Side-chain edits in a nanobody designed against nicotinamide-nucleotide amidase

The target was nicotinamide-nucleotide amidase from Pseudomonadota: MKHIANEHAVALSHFLMDHHLVMSTAESCTGGMVASALTDLAGSSAWFDRGFVTYSNEAKCDSLGVAMDLIQTHGAVSEEVARAMAIGTITHSKADIALSISGVAGPTGGSLEKPVGFVCFGWAWKQNGVIHSQTQAVKLLGTDITITESTRHIVRLLARDHALKELLVFLKN

The starting nanobody, numbered sequentially like the target, was: QLQLVESGGGLVQAGGSMRLSCAASRNVDDYMVGWHRQAPGKQRELVAKILVDYIKYADSVKGRFTISRDNTKNTVYLQMNSLKVEDTAVYYCAAYLFRLREDYWGQGTQVTVSS

Predicted complex (target, then binder):
């Protein structure tokens, strides 16, 4: 069976190659699925530096320099922590461009304010020595959630695609 | 240190063809490799570049020029067809390493298209 490359990763890779940019990732709930989609592309070793899988709070601190106080104040699933993860990815790698993902994949761990499918995204880019960033908090499953055995995987797939798609939107603007 | 050596330039009549070669001193799979040209009195401009199967051409050469590579010889080629007097320039091979933000340049080869 022929493997089909992720369309968002392909489009992003063309932008990176056209502009001579290097990318790194930081992933929590997606467990490396973004890095996998990027490295699935031939030639990615030229423009993809590294992926961080920071699955614990301690890993976010140790690998990306995220302050534990920030995590304790806002929670690991927050725009504040996603921003710090994306910026930390820039400062702890060779990347010009970074994305980060922290979210509630389920089936457990949701709350009223942060239900299953609530995912925070960070994007950061370095330009002329200055680091810029954007964040989003998104309810990927909407507001009426029926949790099944597939929910965790579906949230992770949706998060992967959203992170890649929106990064390209930001870079083109 | 990566070294690039261009060859294949010379004199050709308008409408003719020519193939340039860029031999690299080592493997360049991780480099964006390309051809640039500089006509007298003009700034250097990109002609074509290649990374694996990603290829980009300048608009002025699309349909006439083809970039390709032979990884077994660490060599990148520029096939130039339907040459015009305006294609007269010194052609340079360049390789760019993204992670170190470094480029490497050959010394150039002259291409002269006569009418």
């Amino acid at each position: 069976m022929k493997h089909i490359a992720n369309e968002h990763a392909v489009a992003l890779s063309h932008f990176l190659m056209d502009h001579h940019l290097v990318m790194s990732t930081a992933e929590s709930c997606t467990g490396g699925m973004v890095a996998s989609a990027l490295t699935d592309l031939a030639g990615s070793s030229a423009w993809f530096d590294r992926g961080f899988v920071t699955y614990s709070n301690e890993a976010k601190c140790d690998s990306l320099g995220v302050a534990m106080d920030l995590i304790q104040t806002h929670g690991a699933v927050s725009e504040e922590v996603a921003r710090a993860m994306a910026i930390g990815t820039i400062t702890h790698s060779k990347a010009d461009i970074a994305l980060s993902i922290s979210g509630v994949a389920g089936p457990t761990g949701g709350s009223l304010e942060k239900p299953v499918g609530f995912v925070c995204f960070g994007w950061a880019w370095k330009q002329n020595g200055v680091i810029h960033s954007q964040t989003q908090a998104v309810k990927l499953l909407g507001t009426d959630i029926t949790i099944t055995e597939s929910t965790r995987h579906i949230v992770r797939l949706l998060a992967r695609d959203h992170a890649l798609k929106e990064l390209l939107v930001f870079l083109k603007n | 240190q990566l070294q690039l050596v261009e060859s294949g330039g010379g004199l050709v009549q308008a409408g003719g063809s020519m193939r340039l070669s860029c031999a690299a001193s080592r493997n360049v799979d991780d480099y964006m490799v390309g051809w640039h040209r500089q006509a007298p009195g003009k700034q250097r401009e990109l002609v074509a570049k290649i990374l694996v199967d990603y290829i980009k051409y300048a608009d002025s050469v699309k349909g006439r020029f083809t970039i390709s590579r032979d990884n077994t010889k660490n060599t990148v080629y520029l096939q130039m067809n339907s040459l015009k007097v305006e294609d007269t320039a010194v052609y340079y091979c360049a390789a760019y390493l993204f992670r170190l933000r470094e480029d490497y340049w050959g010394q150039g080869t002259q291409v002269t298209v006569s009418s």

All structures and binding effects described here were computed, and experiments would be needed to confirm them.

The first design carried R101→Y in CDR3, and predicted binding was greatly reduced. Arginine had formed a salt bridge with target D96 and a hydrogen bond to the backbone of target K94. With tyrosine, the nanobody could not be placed reliably, so there were no new contacts to interpret. Losing a positive charge beside an aspartate was a plausible cause. The starting nanobody remained the current lead.

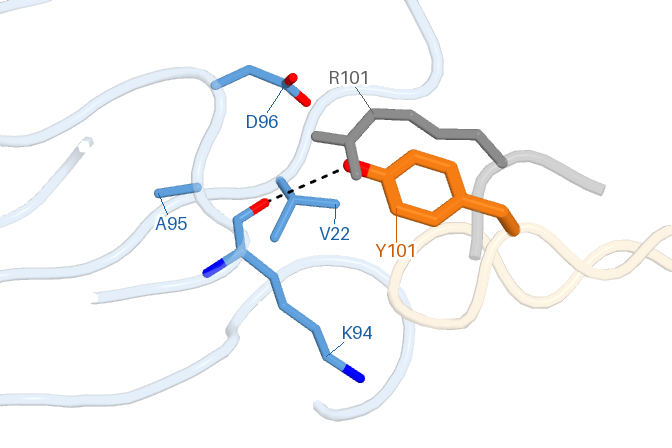
R101→Y is shown with the old side chain in gray, the new one in orange and target V22, K94, A95 and D96 in blue. In every panel, a dashed line is a polar contact in that particular model; the text counts only contacts that most of the models share.

With R101→H, predicted binding was essentially unchanged. Histidine replaced both arginine contacts with a hydrogen bond to target D96, while binder R99 gained a hydrogen bond to the backbone of target F48. These new bonds may have offset the losses, but they brought no net advantage, and arginine was kept.

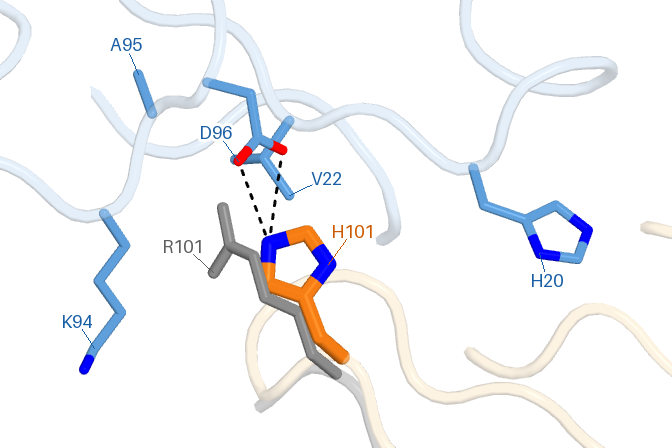
R101→H is shown with target H20, V22, K94, A95 and D96.

The edit R101→F sent computed binding sharply down, and no dependable arrangement of the complex emerged. A phenylalanine side chain has neither a charge nor a hydrogen-bond donor, which probably left it unable to replace arginine against target D96 and the K94 backbone. The edit was discarded.

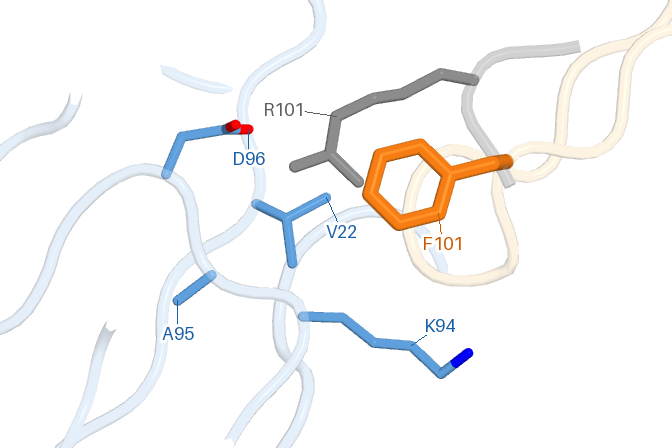
R101→F is shown beside target V22, K94, A95 and D96.

In CDR1, M32→L improved predicted binding. Methionine had rested against target M17, whereas leucine only grazed target M17 and H20, and binder K49 lost its hydrogen bond to H20. The contacts therefore did not explain the gain, although the shorter, less flexible leucine may have been easier to accommodate. This design became the current lead.

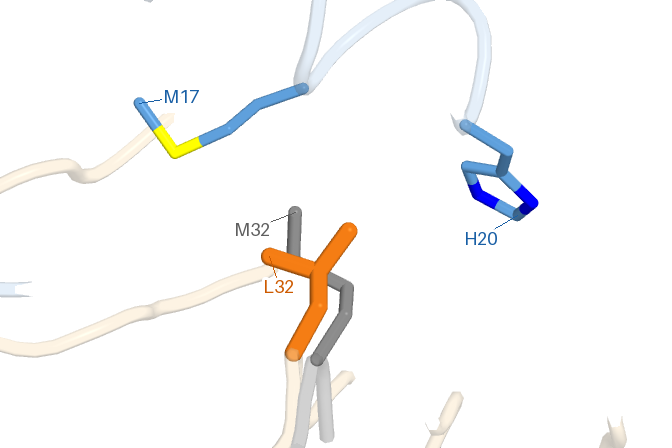
M32→L is shown with target M17 and H20.

The next design, L32→I, underperformed the current lead in silico. Isoleucine made fuller contact with target M17 than leucine had, but CDR2 gave up the salt bridge from K49 to target D18, the packing of L51 against target A46 and that of V52 against target G43. Branching closer to the backbone may have shifted the neighbouring loop, at a cost greater than the local gain. Leucine stayed.

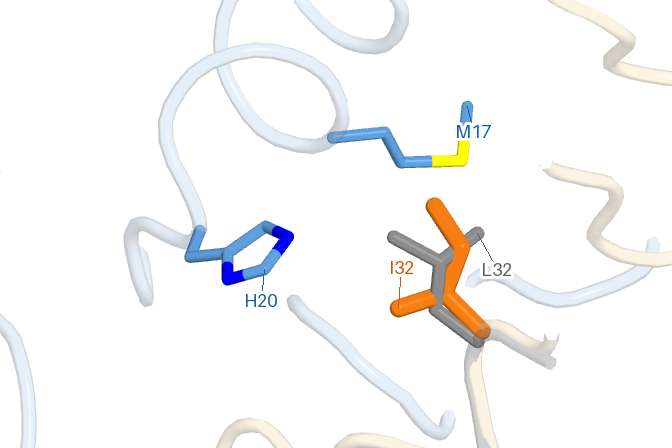
L32→I is shown next to target M17 and H20.

Predicted binding was strongly reduced by V52→L in CDR2. Valine had lain against A42 and G43 in a target loop, whereas the leucine variant had no trustworthy position on the target. Alanine and glycine let a partner come close to their backbone, so there may have been no room for a longer side chain. The current lead was retained.

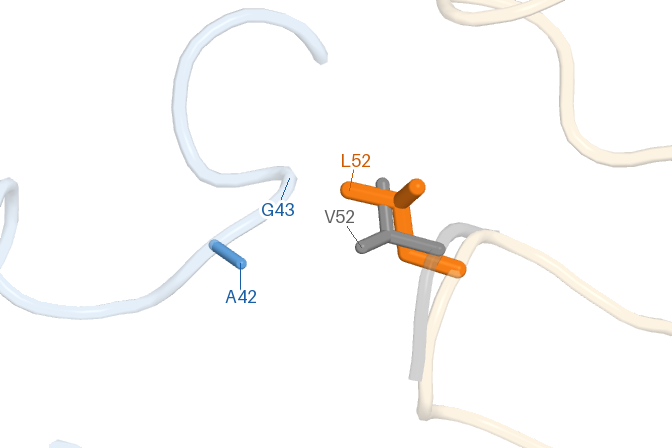
V52→L is shown with target A42 and G43.

When L32→Y was introduced, computed binding went down steeply. In place of leucine's light contact with target M17 and H20, tyrosine pressed against M17 and A46. Binder K49 regained its hydrogen bond to target H20, and binder R99 came to lie against target V22 and D49. However, the K49 salt bridge to target D18 disappeared, as did the packing of binder V52 against target G43 and of binder Y96 against target H20. The large ring seemed to have rearranged the interface without repaying the contacts it displaced, and it was not adopted.

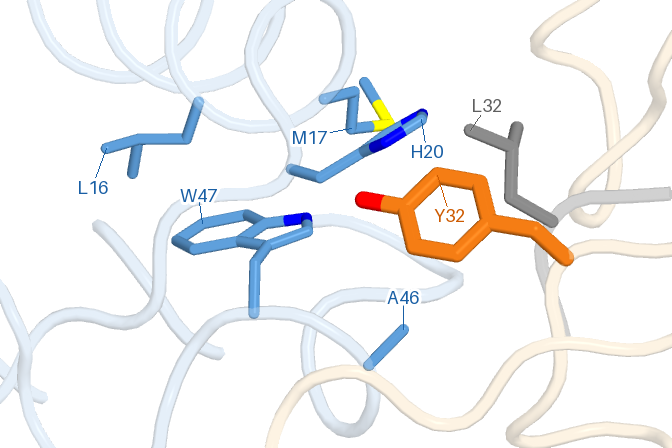
L32→Y is shown among target L16, M17, H20, A46 and W47.

The CDR2 edit K56→F reduced predicted binding. Lysine had formed a salt bridge with D18 on a target helix, and phenylalanine found no lasting partner on the target. This suggested that the position contributed through charge pairing, which a nonpolar ring could not supply. Lysine was kept.

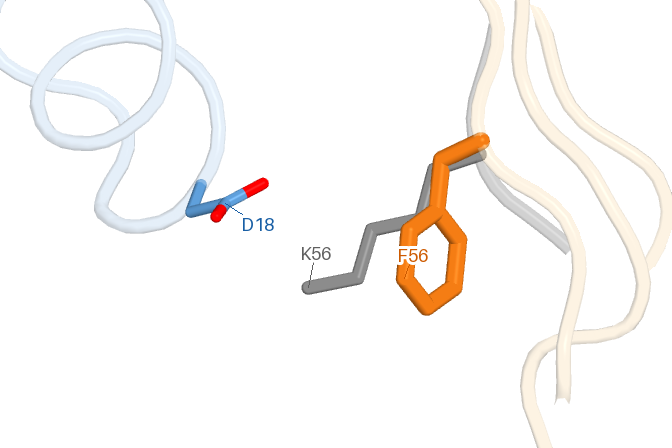
K56→F is shown with target D18.

The design bearing V52→N underperformed in silico. Asparagine still lay against target A42 and added a hydrogen bond to its backbone, but valine's contact with target G43 was gone, along with the salt bridge between binder K49 and target D18. An amide must shed water to enter an interface, and the new bond may not have covered both that cost and the lost contacts. The edit was dropped.

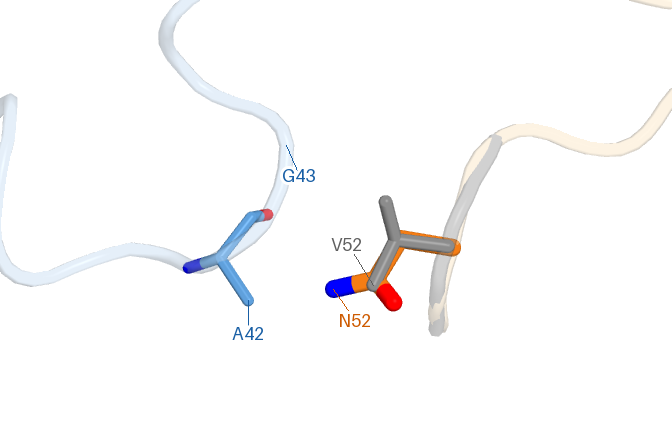
V52→N is shown beside target A42 and G43.

Predicted binding was about the same after D30→T in CDR1. Aspartate had hydrogen-bonded to target S45, while threonine merely brushed S45 and A46. The bond apparently contributed little net benefit, as often happens where water can satisfy the same groups. The current lead kept its aspartate.

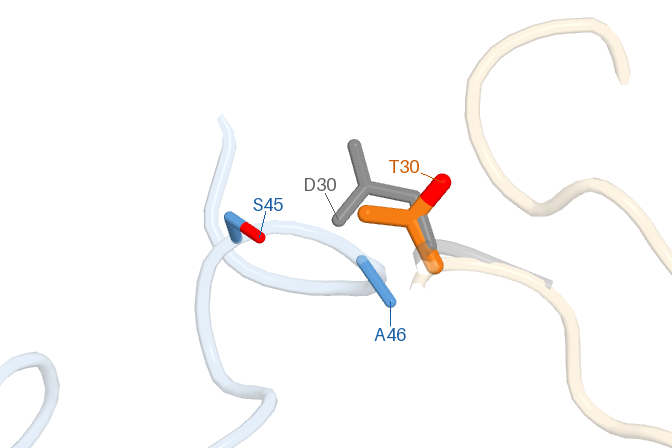
D30→T is shown with target S45 and A46.

At the same position, D30→M left predicted binding effectively unchanged. Methionine traded the hydrogen bond to target S45 for packing against target G43, and binder L51 lost its contact with target A46. Acidic, small polar and long nonpolar side chains had thus fared alike, suggesting a tolerant position. Methionine was not carried forward.

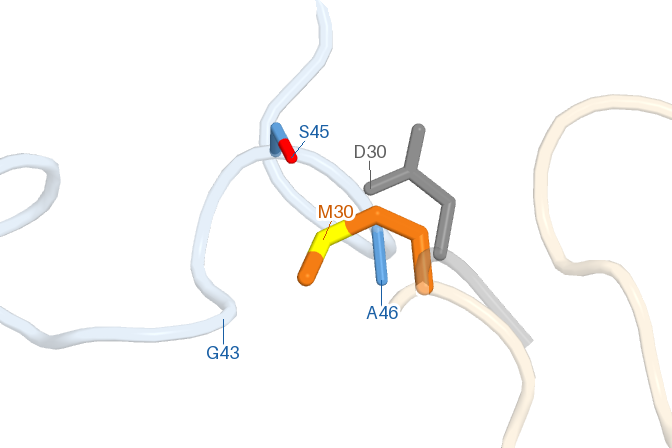
D30→M is shown near target G43, S45 and A46.

With R101→G, computed binding fell far below that of the current lead, and the geometry of the complex was left uncertain. Glycine had no side chain with which to reach target D96 or the K94 backbone, and it may also have loosened CDR3. Since removing the side chain was so damaging, bulk alone was unlikely to account for the sensitivity of this position. Arginine stayed.

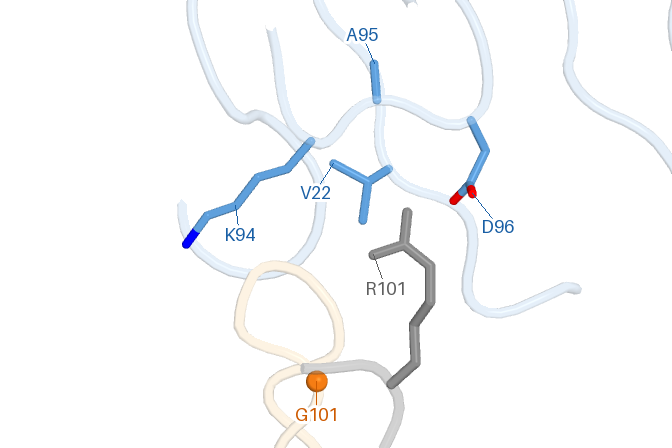
R101→G is shown with target V22, K94, A95 and D96.

The V52→A design outperformed the current lead in silico. Alanine preserved valine's packing against target A42 but no longer reached G43, so added contact was not the explanation. Together with the results for leucine and asparagine, the gain suggested that a small nonpolar side chain fitted most easily against this target loop. The current lead now carried M32→L + V52→A.

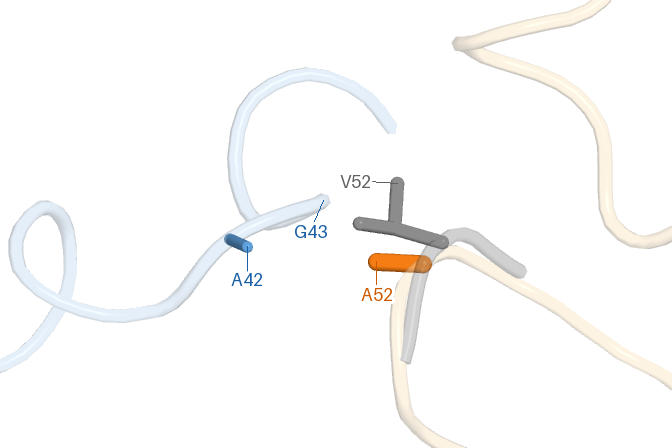
V52→A is shown next to target A42 and G43.

Nearby in CDR2, Y54→V caused a large reduction in predicted binding. Tyrosine had stretched along the target helix, lying against H14 and M17 and hydrogen-bonding to D18. Valine retained only the M17 contact. The position appeared to need both the reach of the ring and its polar tip, although this edit could not separate the two. Tyrosine was retained.

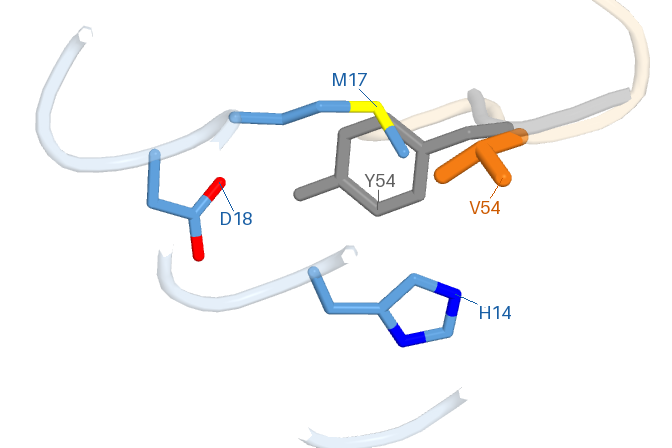
Y54→V is shown with target H14, M17 and D18.

The CDR3 edit D103→T improved predicted binding. Neither aspartate nor threonine made persistent contact with the target, so direct interactions offered no explanation. Removing a negative charge near binder R101 might have altered the shape or electrostatics of the loop, but this remained conjecture. The edit joined those already in the current lead.

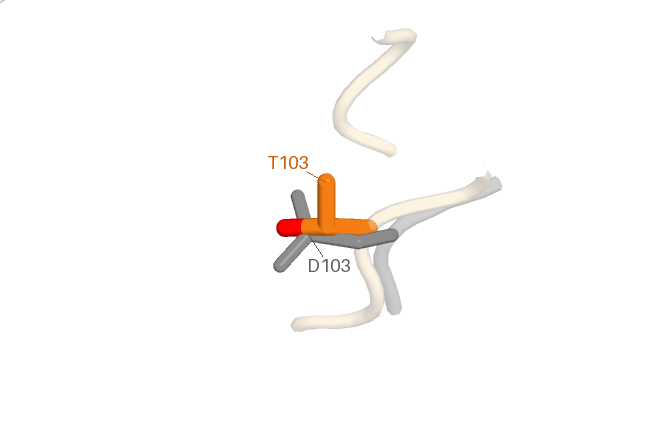
D103→T is shown with no target residue close enough to be drawn.

On this background, R101→Y was tried again, and it underperformed by a wide margin in silico. This time tyrosine was modelled with hydrogen bonds to target D96 and the K94 backbone, but the salt bridge was absent and binder D30 no longer rested against target A46. Reaching the same partners was evidently insufficient. Because histidine had been tolerated without a salt bridge, that loss could not be the whole explanation either. The site may have preferred a polar, nitrogen-bearing side chain able to take a positive charge over a largely hydrophobic ring. Arginine was kept.

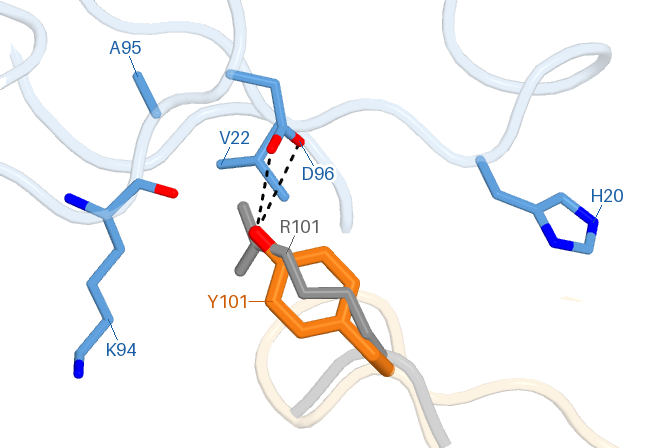
R101→Y is shown with target H20, V22, K94, A95 and D96.

The best design overall combined M32→L + V52→A + D103→T: QLQLVESGGGLVQAGGSMRLSCAASRNVDDYLVGWHRQAPGKQRELVAKILADYIKYADSVKGRFTISRDNTKNTVYLQMNSLKVEDTAVYYCAAYLFRLRETYWGQGTQVTVSS

Its predicted binding was greatly improved over that of the starting nanobody, and its interface was modelled with confidence.

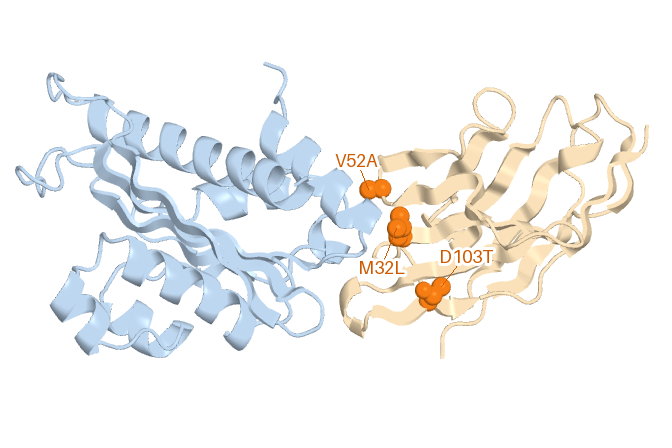
The whole final complex is shown with the target in pale blue, the binder in pale orange and the side chains that differ from the start as orange spheres.

Taken together, the predictions favored a binder that covered the surface around target M17 and paired basic side chains with target D18 and D96. In CDR2, Y54 lay along target H14, M17 and D18 and hydrogen-bonded to D18, while K49 and K56 formed salt bridges with that same aspartate. In CDR3, R101 engaged target D96 and the K94 backbone, and histidine was the only tolerated substitute among those tried. Binder L51 rested against target M17, Y96 against target H20, and F98 against target M17, H20, A46 and W47. These residues, like K49, were never edited, so their importance was inferred from the structure alone.

Around those contacts, the predictions favored leucine at binder position 32, a small nonpolar alanine at 52 and threonine over aspartate at 103, while position 30 accepted varied chemistry. They disfavored isoleucine or tyrosine at 32, leucine or asparagine at 52, shortening Y54 to valine, exchanging K56 for a nonpolar ring, and placing tyrosine, phenylalanine or glycine at 101. None of the retained edits gave the edited residue a firm new contact. Against this target, predicted binding appeared to benefit most from preserving the charged and aromatic anchors and keeping nearby side chains modest in size.